# Designing a minibinder against a Vibrio terminase

The surface that the binder covered on this Vibrio terminase was made up of the loop at the start of the chain and the helical stretches beside it. It was rich in arginine and lysine, with nonpolar side chains scattered among them.

Target sequence: MARMRQPQNKPLLGKSGMKMWRRYAPLLPNQATESDWDLLENYCLQFAMNQQSASEIQEQGSTVTNGAGTRVQNPANAMFNATSKQIVVLAKELNLTALSQHRNQLESEEDDGFDA

Starting binder sequence: MSDEEKREALIEIIERFAEEIPGLSEEDRELLAMAKEYAEEDDDVDEAIEYGIAVMISILKANQ

The 64-residue binder met this surface mainly through its second and third helices. A script chose the mutations, making each candidate from the best design so far. All structures and binding effects here were computed, and none were measured.

1. With I to V at position 59, the binder was predicted to outbind the starting design by a wide margin. Both side chains, on helix 3, only grazed the target's R3. Elsewhere, the binder's E41 gained a salt bridge to R22, its Y51 reached P26 and its A54 reached M1, while its M34 lost contact with K10. The smaller valine may have let the helices settle differently, since its own contact explained little. The mutation was carried forward.

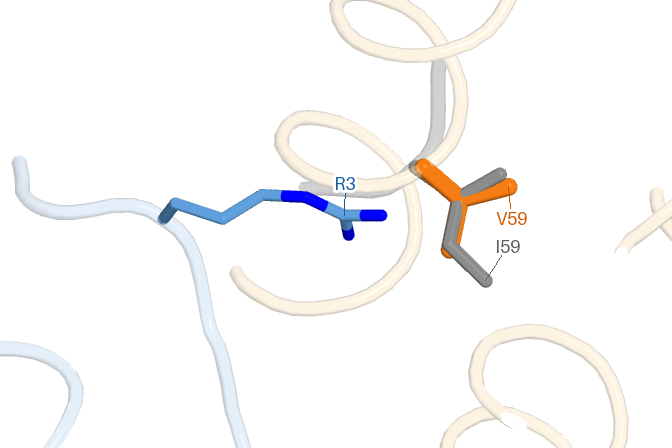
I to V at position 59 near the target's R3, with the old side chain gray, the new one orange and target residues blue. Each close-up shows one of several predicted models, with close polar atoms joined by dashes; some don't hold up in repeat predictions, and the text doesn't count them.

2. Relative to the best design so far, A to L at position 62 made a much poorer binder in the prediction. The alanine, near the end of helix 3, had brushed the target's R3. With leucine, the binder could not be placed reliably on the target, and so light an original contact did not explain why. Alanine stayed.

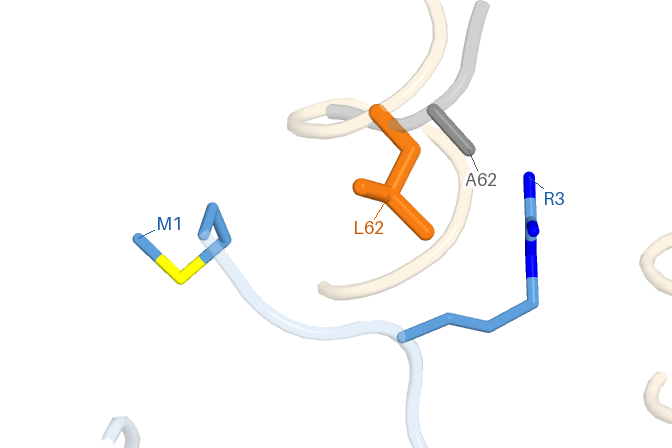
A to L at position 62, with the target's M1 and R3.

3. The predicted affinity for E to Q at position 30 stayed about level with the best design so far. The glutamate on helix 2 had hardly reached the target's Q6, whereas glutamine formed a hydrogen bond with it. Such bonds at an exposed edge often just replace bonds to water, which may be why this one added nothing evident. The mutation was not kept.

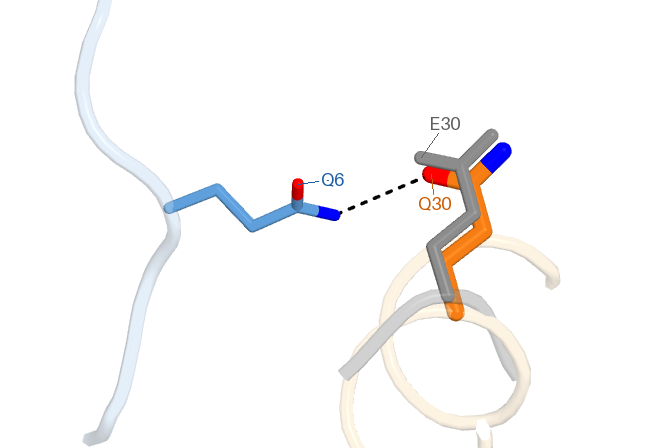
E to Q at position 30, beside the target's Q6.

4. What E to R at position 50 did to computed binding was essentially nothing. This helix 3 glutamate had formed a salt bridge with the target's R103 but also sat near the like-charged E107. Arginine made no lasting contact. Losing an attraction and a repulsion together may have evened out, and glutamate remained.

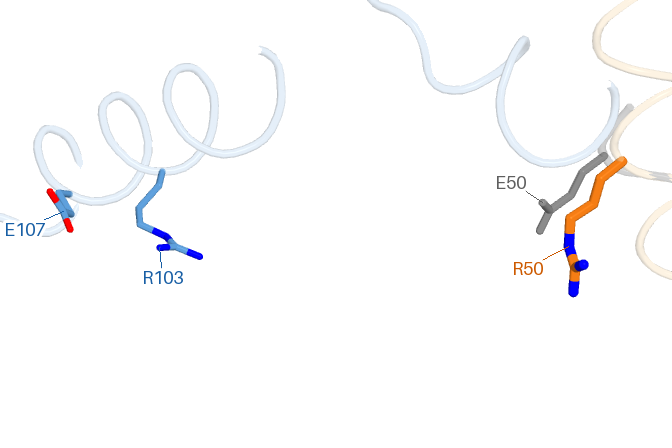
E to R at position 50, with the target's R103 and E107.

5. With L to G at position 31 and I to L at position 57, the modelled binder fell far short of the best design so far. The binder's L31 had rested against the target's M4 and R5, and its I57 against M1. The candidate had no dependable bound structure. Glycine removes a packing surface and tends to loosen helices, making it a plausible cause, but neither mutation was tried alone. Both were dropped.

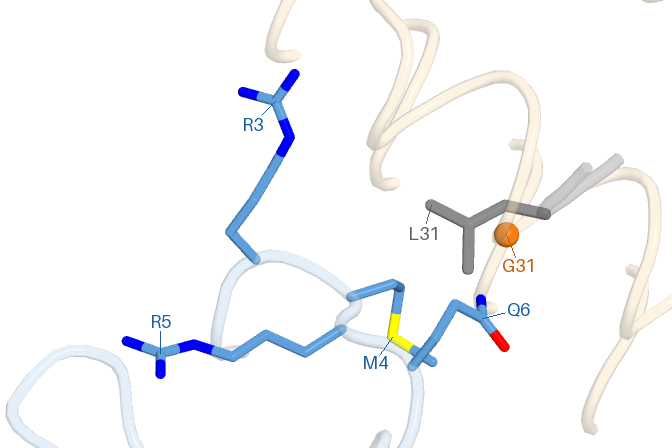
L to G at position 31, with the target's R3, M4, R5 and Q6.

6. Together, F to V at position 17 and E to F at position 50 made a better predicted binder than the best design so far. Position 17, on helix 1, stayed clear of the target with either residue. At position 50, phenylalanine gave up the salt bridge and the nearby like charge to lie against the target's P26, L27 and R103. An aromatic ring suits proline, leucine and the long stem of arginine, though the valine could also have helped from within the binder. Both mutations were carried forward.

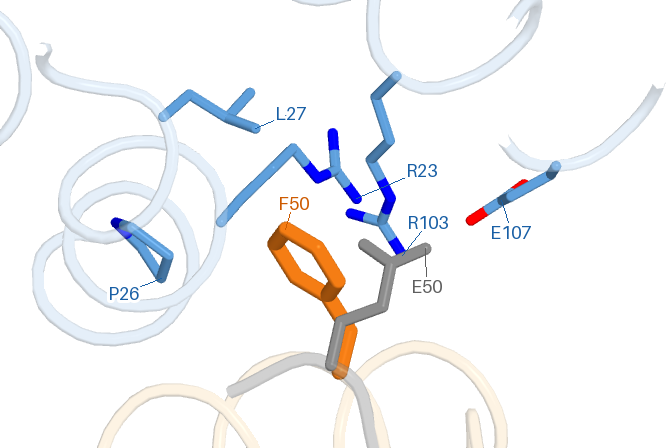
E to F at position 50, with the target's R23, P26, L27, R103 and E107.

7. Predicted affinity for D to Y at position 28 with M to I at position 34 sank far below the best design so far. On helix 2, D28 had formed a salt bridge with the target's R3, and M34 had touched Q6 and M18. No trustworthy complex emerged. Tyrosine removed a complementary charge, and branched isoleucine is less adaptable than methionine, so either could have contributed. Neither was kept.

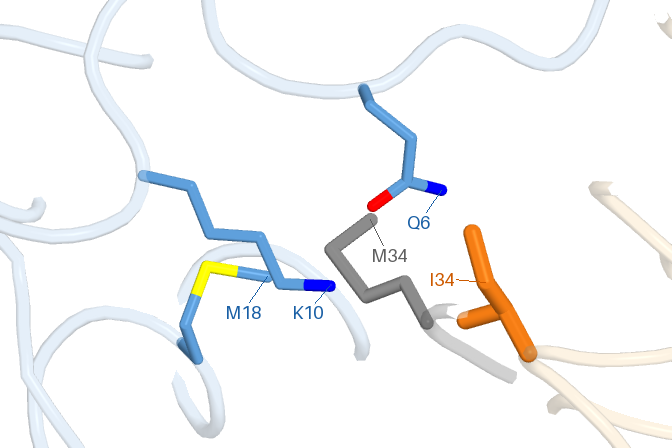
M to I at position 34, with the target's Q6, K10 and M18.

8. What E to L at position 30 did to predicted binding was reduce it sharply. The glutamate had only skimmed the target's Q6, yet with leucine the binder's placement became uncertain. Since uncharged glutamine had been tolerated, lost charge alone was an unlikely reason. A bulky nonpolar group may have suited this polar edge badly, but the contacts did not settle it. Glutamate stayed.

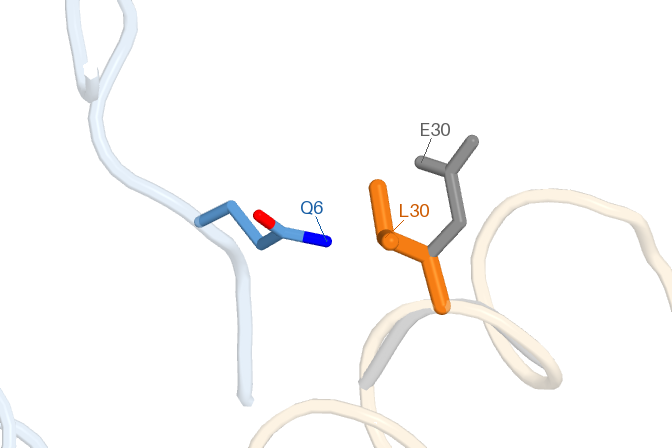
E to L at position 30, overlaid on the earlier design's pose, near the target's Q6.

9. With F to E at position 50 and Y to H at position 51, the binder was expected to underperform the best design so far badly. F50 had covered the target's P26, L27 and R103, and Y51 had lain against R22 and P26. The model found no convincing arrangement for the candidate. Earlier designs had docked with E50, which cast suspicion on the smaller, more polar histidine or on changing both rings at once. Both mutations were discarded.

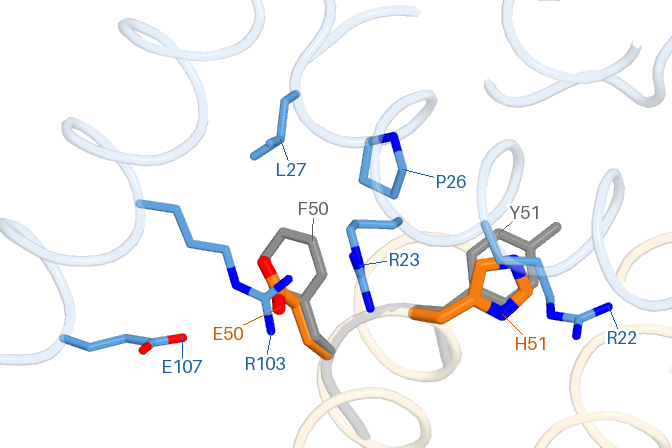
F to E at position 50 and Y to H at position 51, overlaid on the earlier design's pose, with target residues including R22, P26, L27 and R103.

10. Relative to the best design so far, E to Q at position 37 with Y to F at position 38 gave a far poorer predicted binder. On helix 2, E37 had held no persistent contact in that design, while Y38 had leaned on the target's R22. The candidate could not be docked with confidence. It lacked a negative charge and a hydroxyl near a positive surface, and either might have mattered. Neither mutation was retained.

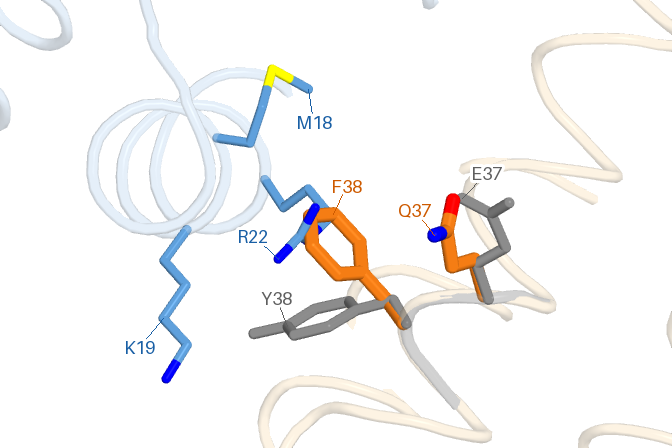
E to Q at position 37 and Y to F at position 38, overlaid on the earlier design's pose, with the target's M18, K19 and R22.

11. Computed affinity for A to M at position 54 stayed roughly level with the best design so far. Methionine touched the same target residues as the helix 3 alanine, M1 and P26, while the binder's S58 lost a hydrogen bond to R3. There seemed to be room for a longer side chain but little reward for it, and alanine remained.

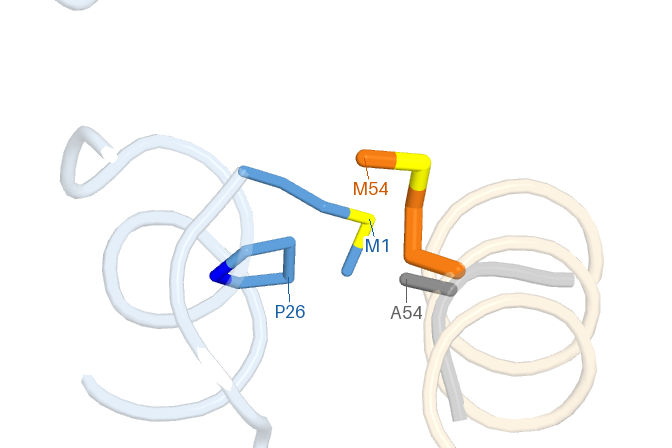
A to M at position 54, with the target's M1 and P26.

12. What M to D at position 34 did to predicted binding was improve it. Methionine had touched the target's Q6 and M18. Aspartate gave up M18, kept Q6 and formed salt bridges with K10 and R22, while the binder's E37 also paired with K10. A negative charge between these basic residues apparently served better than nonpolar contact. The mutation was carried forward.

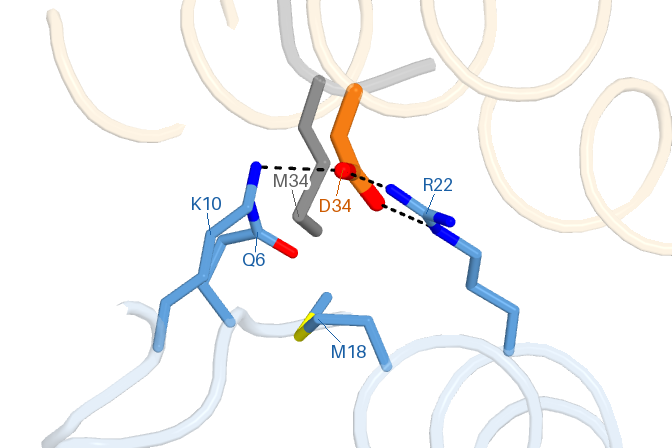
M to D at position 34, with the target's Q6, K10, M18 and R22.

13. With L to I at position 60, the modelled binder appeared to match the best design so far. Neither side chain on helix 3 engaged the target consistently. A salt bridge between the binder's loop residue D43 and the target's K19 disappeared at no evident cost. Leucine stayed.

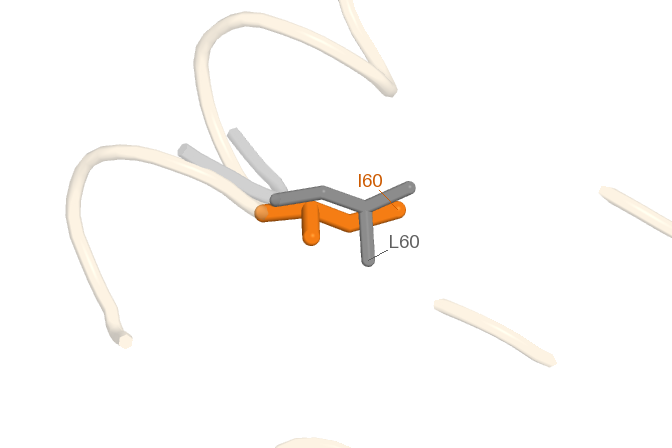
L to I at position 60, with no target residue near enough to be drawn.

14. Relative to the best design so far, A to E at position 62 made an equivalent binder in the prediction. Glutamate kept alanine's contact with the target's R3 and added a salt bridge, perhaps too exposed to count for much. Leucine had fared far worse here in an earlier design, so size alone seemed not to be the limit. The mutation was not adopted.

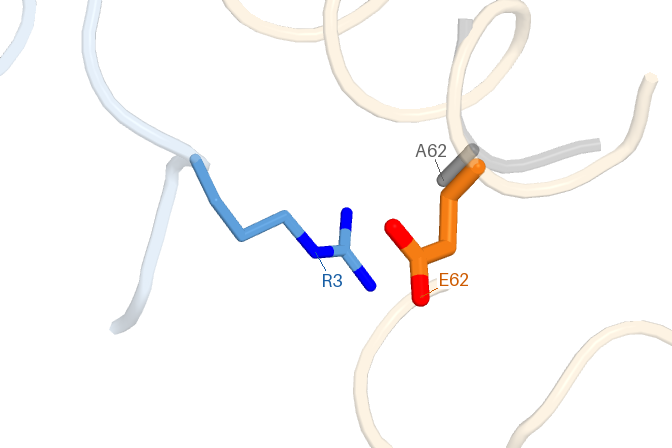
A to E at position 62, beside the target's R3.

15. Predicted affinity for S to N at position 58 remained close to the best design so far. The helix 3 serine had touched the target's M4 and hydrogen bonded to its backbone. Asparagine kept those interactions, added contact with M1 and R3, and hydrogen bonded to R3 and the backbone of A2. Elsewhere, the binder's E37 paired with R22, and its Y51 reached M4 and P26. These extra contacts did not translate into a gain, and serine stayed.

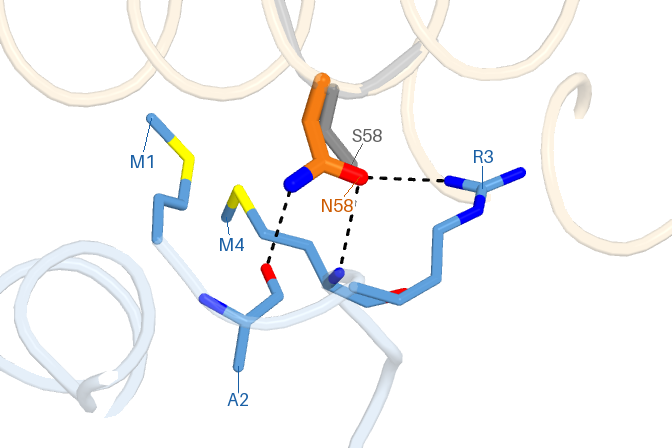
S to N at position 58, with the target's M1, A2, R3 and M4.

16. The effect of E to A at position 30 on computed binding was negligible. Alanine, like glutamate, made only glancing contact with the target's Q6. With glutamine also tolerated, this position seemed to need neither charge nor length, leaving leucine the exception. The mutation was not kept.

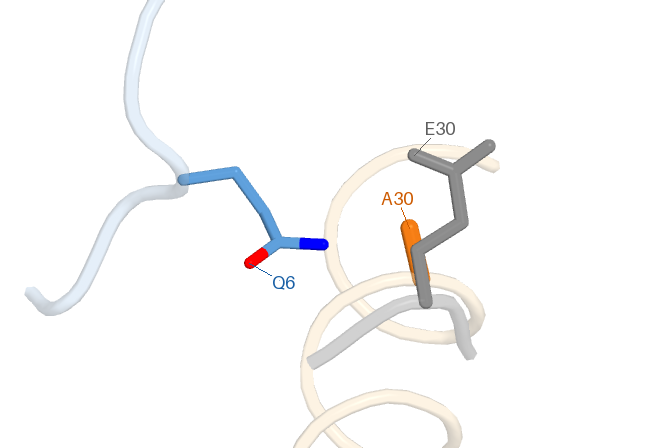
E to A at position 30, near the target's Q6.

17. With Y to K at position 38 and E to Y at position 47, the binder was predicted to trail the best design so far by a long way. Y38 had rested on the target's R22, and E47, on helix 3, had formed salt bridges with R23 and R103. No reliable binding arrangement was found. Adding a positive charge and removing a negative one both plausibly worked against these arginines, though their shares could not be separated. Both were dropped.

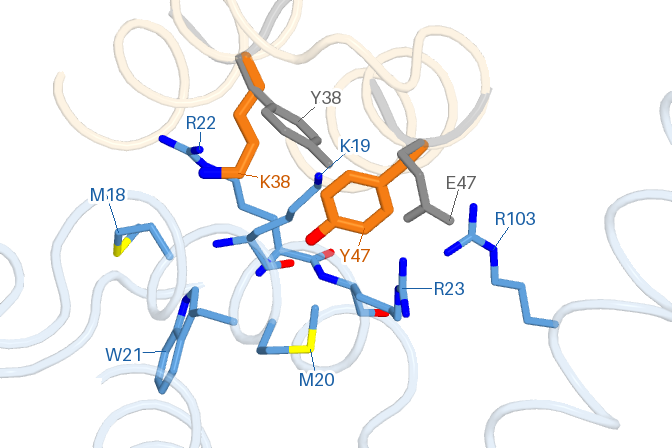
Y to K at position 38 and E to Y at position 47, overlaid on the earlier design's pose, with target residues including K19, R22, R23 and R103.

18. Relative to the best design so far, A to R at position 54 gave a comparable predicted binder. Alanine had touched the target's P26. Arginine kept that contact, reached M1 and formed a salt bridge with E110, while the binder's Y51 gained contact with M4 and P26. As with methionine, the position seemed to accept a long side chain without benefiting, so alanine remained.

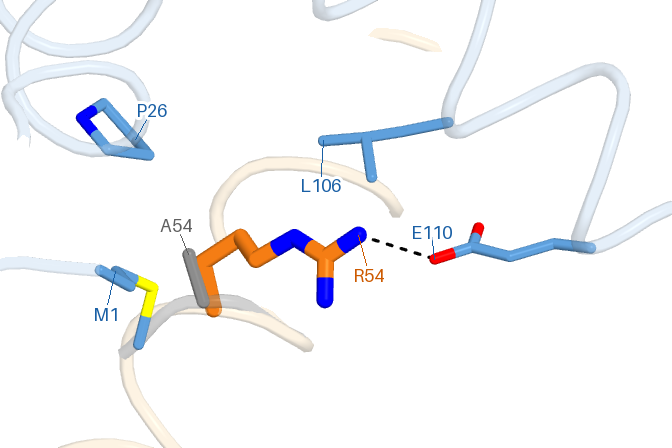
A to R at position 54, with the target's M1, P26, L106 and E110.

19. Modelled affinity for E to W at position 37 with S to E at position 58 fell below the best design so far. Tryptophan traded a salt bridge with the target's K10 for contact with R22. Glutamate still touched M4 and formed a salt bridge with R3, but lacked serine's hydrogen bond to the M4 backbone. The binder's D42 gained a salt bridge to K19, while its L31 lost M4 and its I57 lost M1. A looser hold on the target's opening loop may have contributed, but neither mutation was isolated, and neither was kept.

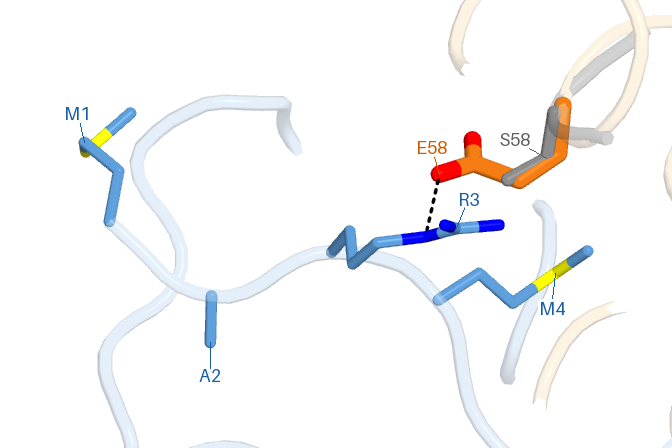
S to E at position 58, with the target's M1, A2, R3 and M4.

The best design overall was candidate 12, which combined F to V at position 17, M to D at position 34, E to F at position 50 and I to V at position 59. It was predicted to bind far better than the starting design, with a confidently modelled interface.

Final binder sequence: MSDEEKREALIEIIERVAEEIPGLSEEDRELLADAKEYAEEDDDVDEAIFYGIAVMISVLKANQ

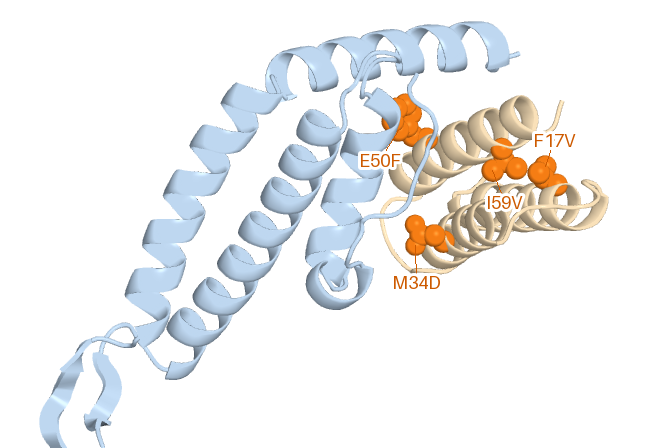
The whole final complex, with the target pale blue, the binder pale orange and side chains that differ from the start as orange spheres.

The predictions favored acidic side chains facing this target's basic residues. The binder's D34 paired with K10 and R22, and was the clearest case because it was introduced alone. Around it, D28 met R3, E37 met K10, D43 met K19, and E47 met R23 and R103.

They also favored aromatic rings among those charges, with the binder's F50 over P26, L27 and R103, and its Y38 and Y51 against R22. Along the target's opening loop, the preferred design used nonpolar L31 and I57 and a small polar residue at position 58, serine or asparagine, that could bond to the M4 backbone. Most of these preferences rested on paired mutations. Valine at position 59 was strongly favored on its own, apparently through an indirect effect.

The predictions argued against leucine at binder positions 30 and 62, and against paired changes that stripped away the acids, the rings or the packing along the loop. Extra polar contacts from positions 30, 54, 58 and 62 were tolerated as single mutations, but brought no expected gain in binding.